Side-chain replacements in an antibody Fv against a cupin domain

A tryptophan on one of the target's strands was the landmark of this site. Around it lay phenylalanines, prolines and aliphatic side chains, with polar and charged residues nearby. The target was an (S)-ureidoglycine aminohydrolase cupin domain-containing protein from a Gammaproteobacteria bacterium, and the binder was an antibody Fv. Every structure and every shift in binding described here came from computation, with nothing measured at the bench.

Target sequence: MVNNTGFLKTTVNANEYEPFMIGDKQAGEVHWLGTTNSSDLPTFSGLWRCEPMKFDYEFPGDEYIHVLEGSLLIETETENYNLNKGDVVLFHKGIKSVWTIKSSFKKFFVIDNC

Starting Fv: VH: QVQLQESGPGLVKPSETLSLTCTVSGFLQRIDGYHWVRQAPGKGLEWLGVIMIGIKPKYNTPFTSRLTISVDTSKNQFSLKLSSVTAADTAVYYCARVFLDGWEHWGQGTLVTVSS VL: EIVLTQSPDFQSVTPKEKVTITCRASQSVSDSLHWYQQKPDQSPKLLIKHASTLESGIPSRFSGSGSGTDFTLTINSLEAEDAATYYCQQTNSKPYTFGQGTKLEIK

In silico complex, binder last:
């Protein structure tokens, strides 16, 4: 239905979010922009928001993150990363991490090679 | 806990279409893969295919002409249709939900017998 | 298509002994290899993911090792409830494939 336009738009102020589940637990809410399948592995993009909580997250693809609001600590096997509003980062597929959301958080994300 | 349950007719006549539905507790998540796997009596496991929301399904090679996997997000279901069945399609059919290459969530399986 | 060959096809084993099951891939699957236990009339149960990671709730007597083409599932001190059929699975490349299975019986 939405296919073949070549144009997908949302806004950082979007209001329509659905739960994001990791296994059986909700880890925030997601507003999907779109899904593309230009290769054997899909690319996902959208907005994600989360109130303070802590959860495990293994990156399902190469994930680009632009922090729009709040603060996030990402702990990995090698380093810990503090992400704040305005930060733009990339984490590669397969990195095992623990996320600690410190304040009401929002990001734009692209997960590639998922 | 995420739970999956297969449903559909347990008996299908040769040359007809085998049709199964998997109901997933909660909701279908766009980033998850929804898989079908089967096991003929006394035999090993055979992967049939996968669907992700908004993406064309991918099928195991022998089934590309006969297999259709579809998803209905409003009902939290994904389905399998296998056309032109023969006795060789008699098997227990399993559905599975996979996140992050995590294969811990399987349905209980349903036996489908292809017989006159 | 990647063929997985398990060895042995079946084995009768005394409780408390160590059991080793191998899975050999026809080409590299990196670490995208999983191990399952299946008891009669049950769905497969994930034991080991990504060659060596023990799934939550699985007893520590189970372990996995290997990468590339040669993989091993080890049951360090066999218990009676471990009588089952064991499968390896590769998810490195579609179509995903399973080994032919290894049946363990308890003496």
């Amino acid at each position: 239905m939405v296919n073949n336009t070549g144009f997908l738009k949302t806004t950082v102020n979007a209001n329509e979010y659905e739960p994001f589940m990791i296994g059986d637990k909700q880890a925030g809410e997601v507003h999907w922009l779109g899904t593309t399948n230009s290769s054997d592995l899909p690319t996902f993009s959208g907005l994600w928001r989360c109130e303070p909580m802590k959860f495990d997250y293994e990156f399902p693809g190469d994930e680009y993150i632009h922090v729009l609001e709040g603060s996030l600590l990402i702990e990995t096997e090698t380093e810990n990363y503090n992400l704040n509003k305005g930060d733009v980062v990339l984490f590669h597929k397969g990195i095992k991490s623990v996320w600690t959301i410190k304040s009401s958080f929002k990001k734009f994300f692209v997960i590639d090679n998922c | 806990q995420v739970q999956l349950q297969e449903s559909g007719p347990g008996l299908v006549k040769p040359s007809e279409t085998l049709s199964l539905t998997c109901t997933v507790s909660g909701f279908l998540q766009r980033i998850d893969g929804y898989h079908w796997v089967r096991q003929a009596p006394g035999k090993g496991l055979e992967w049939l295919g996968v669907i992700m929301i908004g993406i064309k399904p991918k099928y195991n090679t022998p089934f590309t002409s006969r297999l259709t996997i579809s998803v209905d997000t409003s009902k939290n279901q994904f389905s399998l249709k296998l056309s032109s069945v023969t006795a060789a399609d008699t098997a227990v059919y399993y559905c599975a939900r996979v996140f992050l290459d995590g294969w811990e969530h399987w349905g209980q399986g349903t036996l489908v017998t292809v017989s006159s | 298509e990647i063929v997985l060959t398990q060895s042995p096809d079946f084995q009768s084993v005394t409780p408390k002994e160590k059991v080793t099951i191998t899975c050999r891939a026809s080409q590299s699957v990196s670490d995208s290899l999983h191990w399952y236990q299946q008891k009669p009339d049950q769905s497969p149960k994930l034991l080991i993911k990504h060659a060596s990671t023990l799934e939550s709730g699985i007893p520590s007597r189970f372990s996995g090792s290997g990468s590339g083409t040669d993989f091993t599932l080890t049951i360090n001190s066999l218990e009676a409830e471990d009588a089952a059929t064991y499968y390896c699975q590769q998810t490195n490349s579609k179509p995903y494939t399973f080994g032919q299975g290894t049946k363990l019986e308890i003496k």

Binder residues carry the label VH or VL, and unlabelled residues belong to the target. Numbering runs sequentially along each chain and follows no antibody convention. Each variant was made from the best design so far, the baseline, and compared with it.

In the starting model, CDR-H1 stretched from the target strand bearing P19, F20 and M21 across to the tryptophan, W32, and its neighbour F44. CDR-H2 lay against the region from T35 to F44, while CDR-H3 reached I22 and P60.

Variant 1. VH I55→W, in CDR-H2, was predicted to bind worse than the baseline. The isoleucine had rested against T35, N37 and P42, where a target strand runs into a loop. The tryptophan variant could not be placed reliably, so its contacts were unknown. A large, rigid indole may have been too much for a spot that accommodated a compact branched side chain.

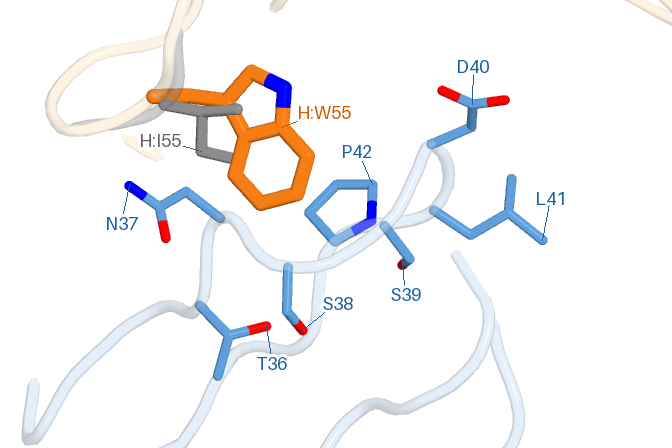
VH I55→W beside target residues T36 to P42, with the old side chain in gray, the new one in orange and the target's residues in blue. The close-ups each come from a single predicted structure, whose polar contacts are dashed; the text counts only contacts that most of the models share.

Variant 2. VL D31→N, in CDR-L1, scored about level with the baseline. Neither the aspartate nor the asparagine held a lasting contact with the target. The replacement removed a negative charge while preserving shape, and in this model the charge had no steady partner to lose. The aspartate stayed.

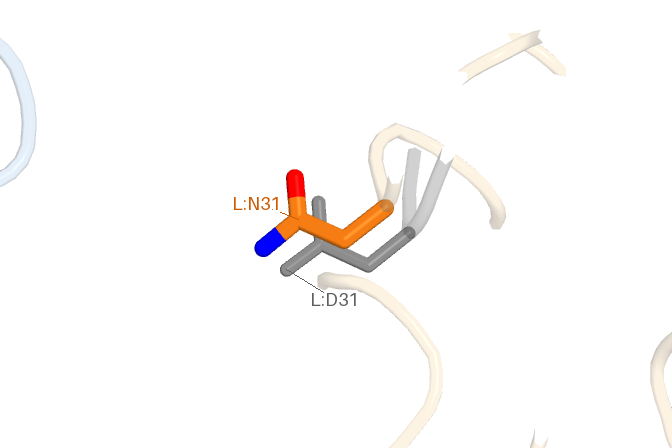
VL D31→N, with no target residue near enough to be drawn.

Variant 3. With VH F27→I, in CDR-H1, the design came out behind in the prediction. The phenylalanine had lain against P19 and M21, and a proline ring and a methionine both make good partners for a flat aromatic face. No dependable pose emerged with isoleucine. It kept the position hydrophobic, but its shorter, branched shape probably could not cover the same surface.

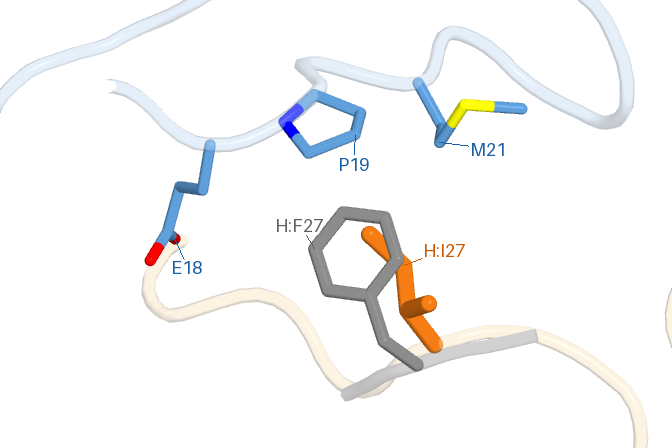
VH F27→I with target residues E18, P19 and M21.

Variant 4. VH Q29→M, also in CDR-H1, was predicted to bind far more weakly. Glutamine had done two jobs, pressing against F20 and M21 and hydrogen bonding to the backbone of M21. Methionine has a similar length but lacks the amide. The model gave no trustworthy arrangement for this variant, so the loss of that hydrogen bond was a likely explanation, though only an inferred one.

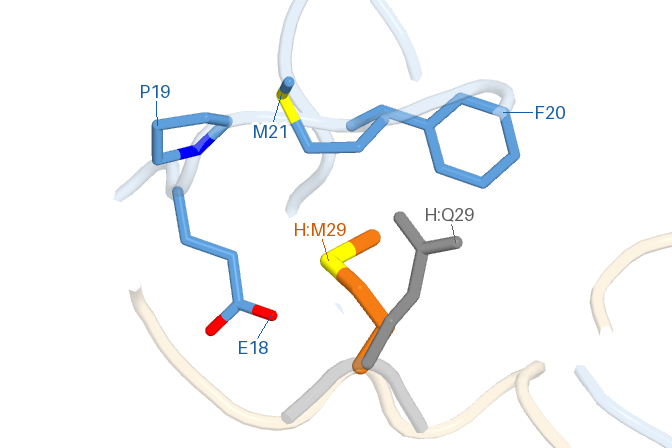
VH Q29→M alongside target residues E18 to M21.

Variant 5. VH I31→R, further along the same loop, scored far below the baseline. The isoleucine had nestled against W32, F44 and C114, a largely nonpolar patch. Where the arginine would go remained unresolved. Burying a charged group means stripping away its water, and this patch seemed to offer no acidic partner to repay the cost.

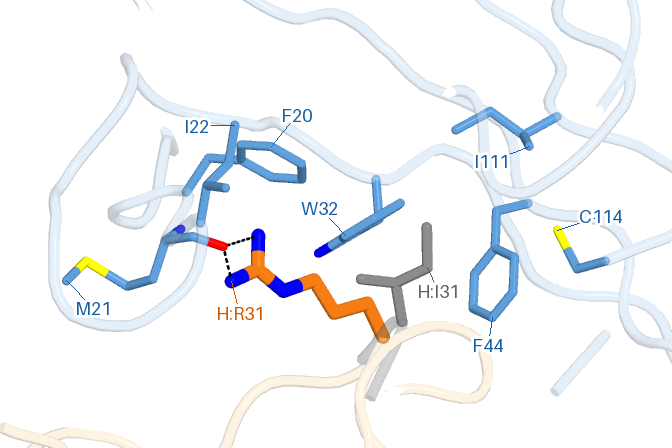
VH I31→R among target residues including F20, W32, F44, I111 and C114.

Variant 6. VH Q29→G was predicted to bind worse. Glycine removed the whole side chain that had met F20 and M21, including the amide that bonded to the target's backbone, and the resulting pose was uncertain. It may also have loosened CDR-H1. The penalty was smaller than with methionine, which suggested that an ill-suited side chain here could cost more than an empty space.

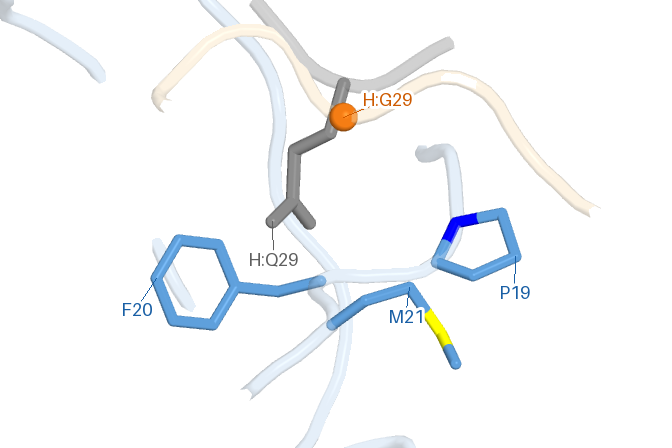
VH Q29→G with target residues P19, F20 and M21.

Variant 7. VL T53→I, in CDR-L2, left predicted binding essentially unchanged. Threonine had only grazed K96, and isoleucine did the same. Trading a hydroxyl for more hydrocarbon apparently mattered little at the fringe of the interface, where there was hardly any surface to bury. The threonine was retained.

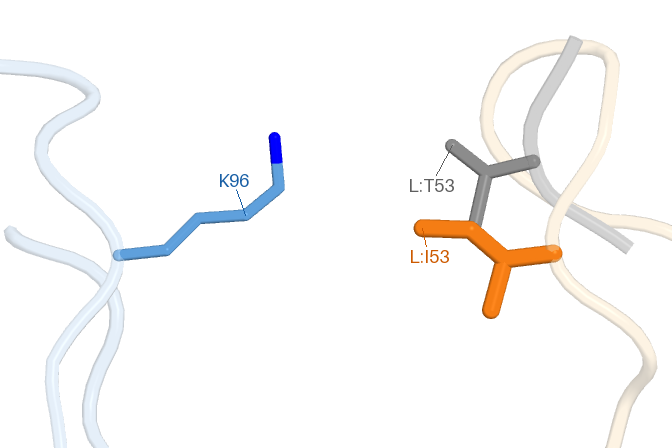
VL T53→I near target residue K96.

Variant 8. For VH F27→L, the prediction was weaker binding. The aromatic ring had covered P19 and M21, whereas the leucine variant found no well-defined placement. Leucine branches farther from the backbone than isoleucine, yet both fell short. That pointed to the breadth and flatness of the ring as the useful features, beyond simple hydrophobicity.

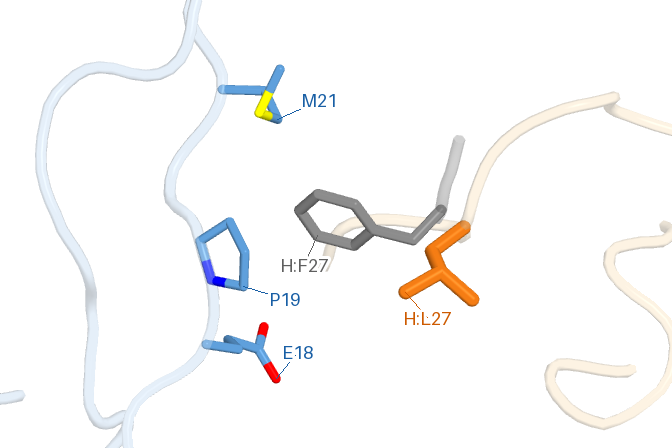
VH F27→L beside target residues E18, P19 and M21.

Variant 9. VH L100→I, in CDR-H3, was predicted to bind better. Leucine had leaned on the target loop residue P60, and isoleucine kept the same partner, so the contacts alone did not explain the gain. Moving the branch closer to the backbone might have improved the fit against the proline or steadied the binder's loop. This variant became the baseline.

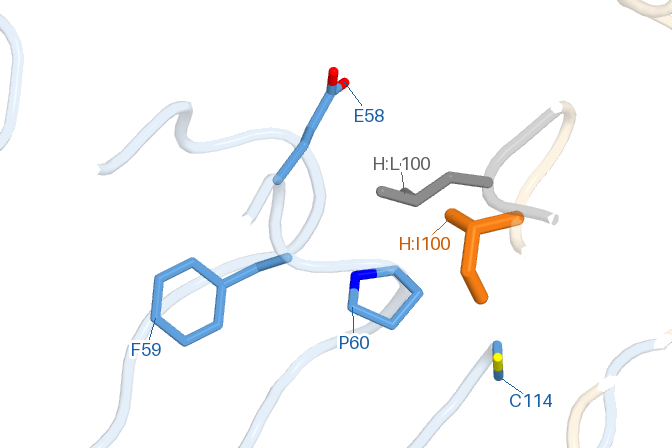
VH L100→I with target residues E58, F59, P60 and C114.

Variant 10. VH I31→M came out ahead in the prediction. Where isoleucine had touched W32, F44 and C114, methionine kept the aromatic partners, gave up C114 and reached F20, P60 and I111. Elsewhere, VL D31 gained a salt bridge with K96. Arginine had also offered length at this VH position, so the advantage plausibly came from combining reach with an uncharged, flexible chain that could follow a nonpolar surface. The methionine was carried forward alongside VH I100.

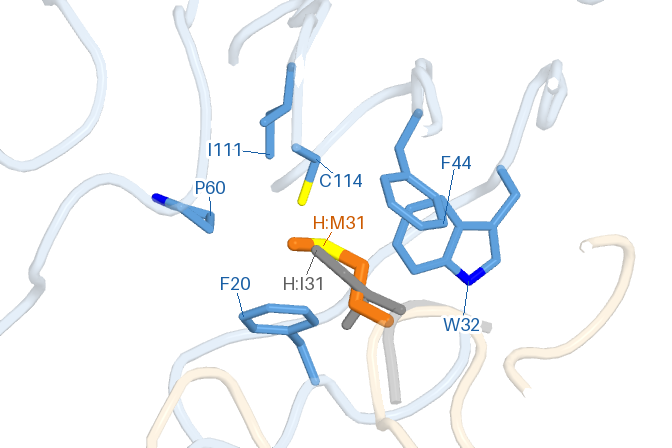
VH I31→M among target residues F20, W32, F44, P60, I111 and C114.

Variant 11. VL S32→N, in CDR-L1, made no appreciable difference to predicted binding. Serine had no persistent contact with the target, and the larger asparagine found none either. Although the neighbouring VL D31 now paired with K96, this position appeared to remain outside the working interface, and the baseline kept its serine.

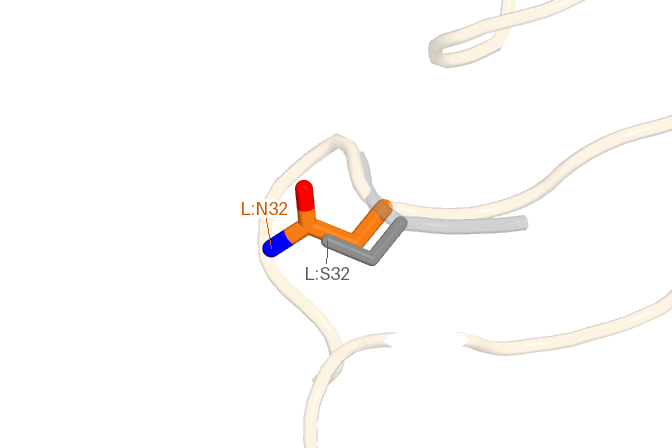
VL S32→N, with no target residue within drawing distance.

Variant 12. VH Q29→V fell far behind the baseline in the prediction. Valine is short, branched and nonpolar, with no way to reproduce glutamine's side-chain hydrogen bond to the M21 backbone. Whether it could still touch F20 and M21 was unclear, because the complex was not modelled with confidence. Methionine, glycine and valine all lacked the amide and all lost ground, which strengthened the case for that bond.

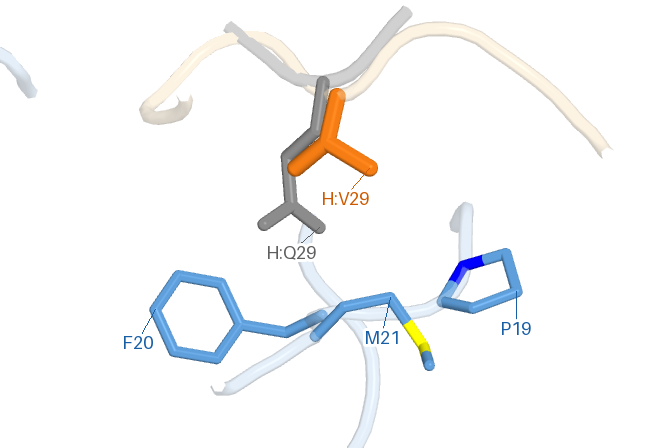
VH Q29→V next to target residues P19, F20 and M21.

Variant 13. VH K58→R, in CDR-H2, scored on a par with the baseline. The lysine had formed a salt bridge with D40 in the starting model but by now only brushed it. Arginine lay against D40 and made the salt bridge again. A charge pair on a loop must compete with water, which may be why the closer contact brought no clear benefit. The lysine remained.

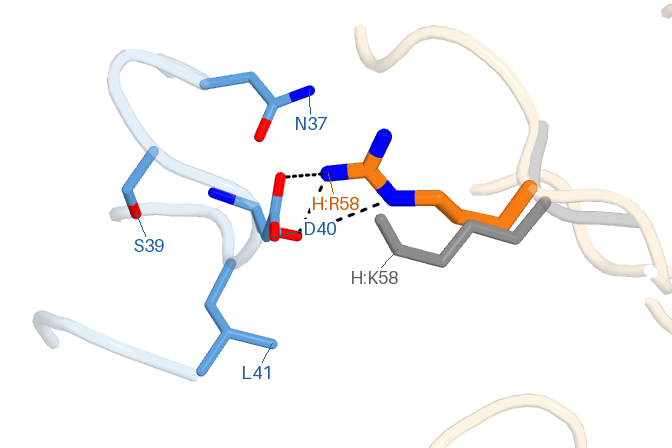
VH K58→R with target residues N37, S39, D40 and L41.

Variant 14. VH F99→Q, in CDR-H3, was predicted to bind more weakly. Phenylalanine had sat against F20 and I22, and glutamine exchanged that packing for hydrogen bonds to the backbone of M21 and G23. Meanwhile VH H105 lost its contacts with G23 and D24, including a hydrogen bond to D24. The new polar bonds apparently could not make up for the lost nonpolar surface and the disturbance further along the loop.

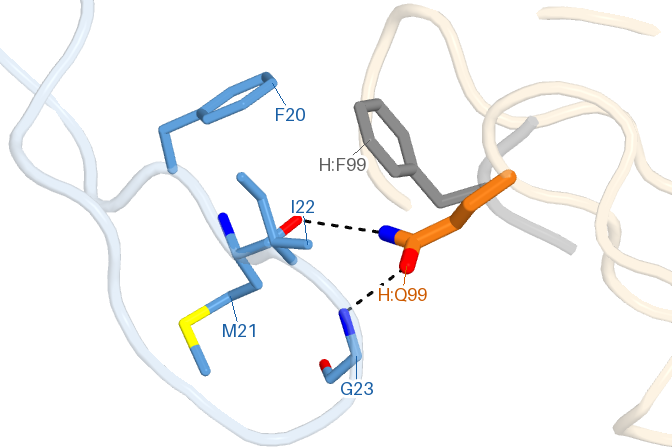
VH F99→Q alongside target residues F20 to G23.

Variant 15. With VH M52→L, in CDR-H2, predicted binding stayed about the same. Methionine had rested on F44, while the shorter leucine scarcely reached it. That contact seemed to contribute little, perhaps because VH R30 and VH M31 also covered F44. The replacement was not carried forward.

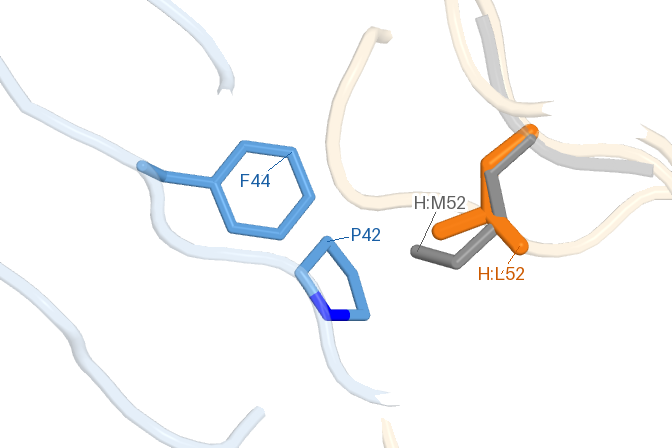
VH M52→L near target residues P42 and F44.

Variant 16. VH E104→Q, in CDR-H3, was predicted to bind far more tightly. Glutamate had only skimmed G23, and glutamine had no stable target contact at all, so the visible changes lay elsewhere. VH I100 gained packing against I22 and Y57, and VH D101 against I22, while VH M31 let go of F20. Removing a negative charge near the target loop carrying D24 may have eased repulsion and let CDR-H3 settle more closely, although the contacts did not establish that. This variant became the baseline.

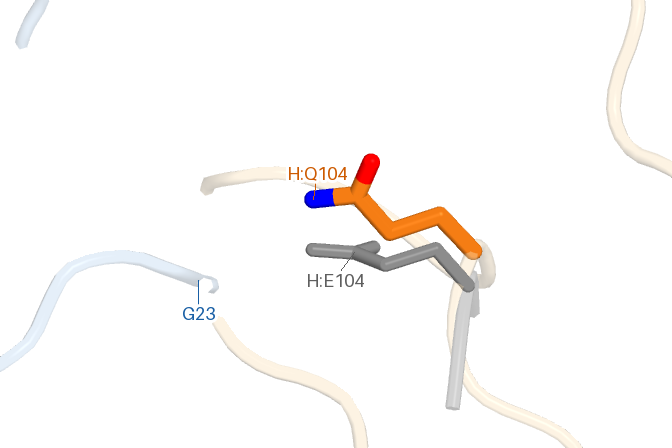
VH E104→Q near target residue G23.

Variant 17. VH D101→Q, in the same loop, scored below the baseline. Aspartate had fitted against I22 and G23 and hydrogen bonded to the G23 backbone, whereas the longer glutamine bonded to E58. VH I100 also shifted, gaining E58 but losing I22 and Y57, and VH M31 regained F20. The likely cost was a looser hold around I22. Unlike the glutamate at VH position 104, this acid had held a specific interaction that its replacement did not preserve.

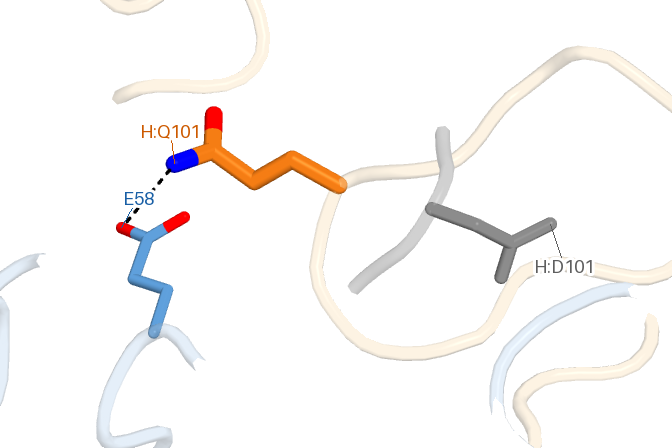
VH D101→Q with target residue E58, the old binder laid onto the new pose.

Variant 18. VL H50→N, in CDR-L2, came out roughly even in the prediction. Histidine had hydrogen bonded to E58 and lain against K96, and asparagine did both. Its amide can place a hydrogen-bonding group much as a histidine ring does, which probably made the two interchangeable here. The baseline kept the histidine.

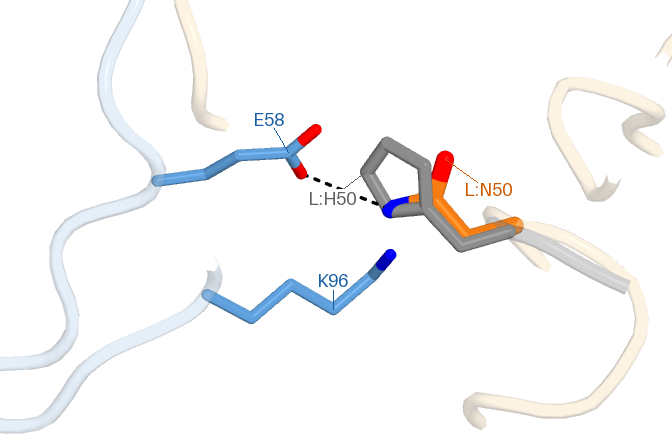
VL H50→N with target residues E58 and K96.

The best design overall was variant 16, which carried VH I31→M/L100→I/E104→Q and was predicted to bind far better than the starting Fv. Its interface was modelled with confidence.

Final Fv: VH: QVQLQESGPGLVKPSETLSLTCTVSGFLQRMDGYHWVRQAPGKGLEWLGVIMIGIKPKYNTPFTSRLTISVDTSKNQFSLKLSSVTAADTAVYYCARVFIDGWQHWGQGTLVTVSS VL: EIVLTQSPDFQSVTPKEKVTITCRASQSVSDSLHWYQQKPDQSPKLLIKHASTLESGIPSRFSGSGSGTDFTLTINSLEAEDAATYYCQQTNSKPYTFGQGTKLEIK

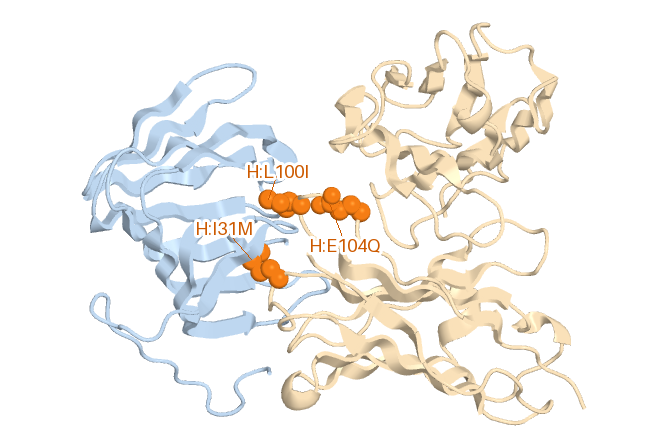
The whole final complex, with the target in pale blue, the binder in pale orange and the side chains of VH I31→M/L100→I/E104→Q as orange spheres.

Taken together, the predictions favored a binder that held this target mainly through CDR-H1 and CDR-H3. In CDR-H1, they preferred an aromatic ring at VH 27 over P19 and M21, a glutamine at VH 29 to bond with the M21 backbone, and a long, flexible, nonpolar methionine at VH 31 against W32, F44, P60 and I111. VH R30 also met W32, F44 and T35, but it was never varied.

In CDR-H3, they favored phenylalanine at VH 99 and isoleucine at VH 100, together covering F20, I22, Y57 and P60. A short aspartate suited VH 101, where it bonded to the G23 backbone, and neutral glutamine was strongly preferred to glutamate at VH 104. Toward the edges, VH 55 did better with isoleucine than with tryptophan, while VH 52, VH 58 and the tested VL positions tolerated modest replacements. VL D31, however, was varied only before its salt bridge with K96 appeared.

The changes to avoid, according to the predictions, were a charge in the nonpolar patch at W32, great bulk beside N37 and P42, the loss of the ring at VH 27 or VH 99, and the loss of the side chains at VH 29 and VH 101 that bonded to the target's backbone.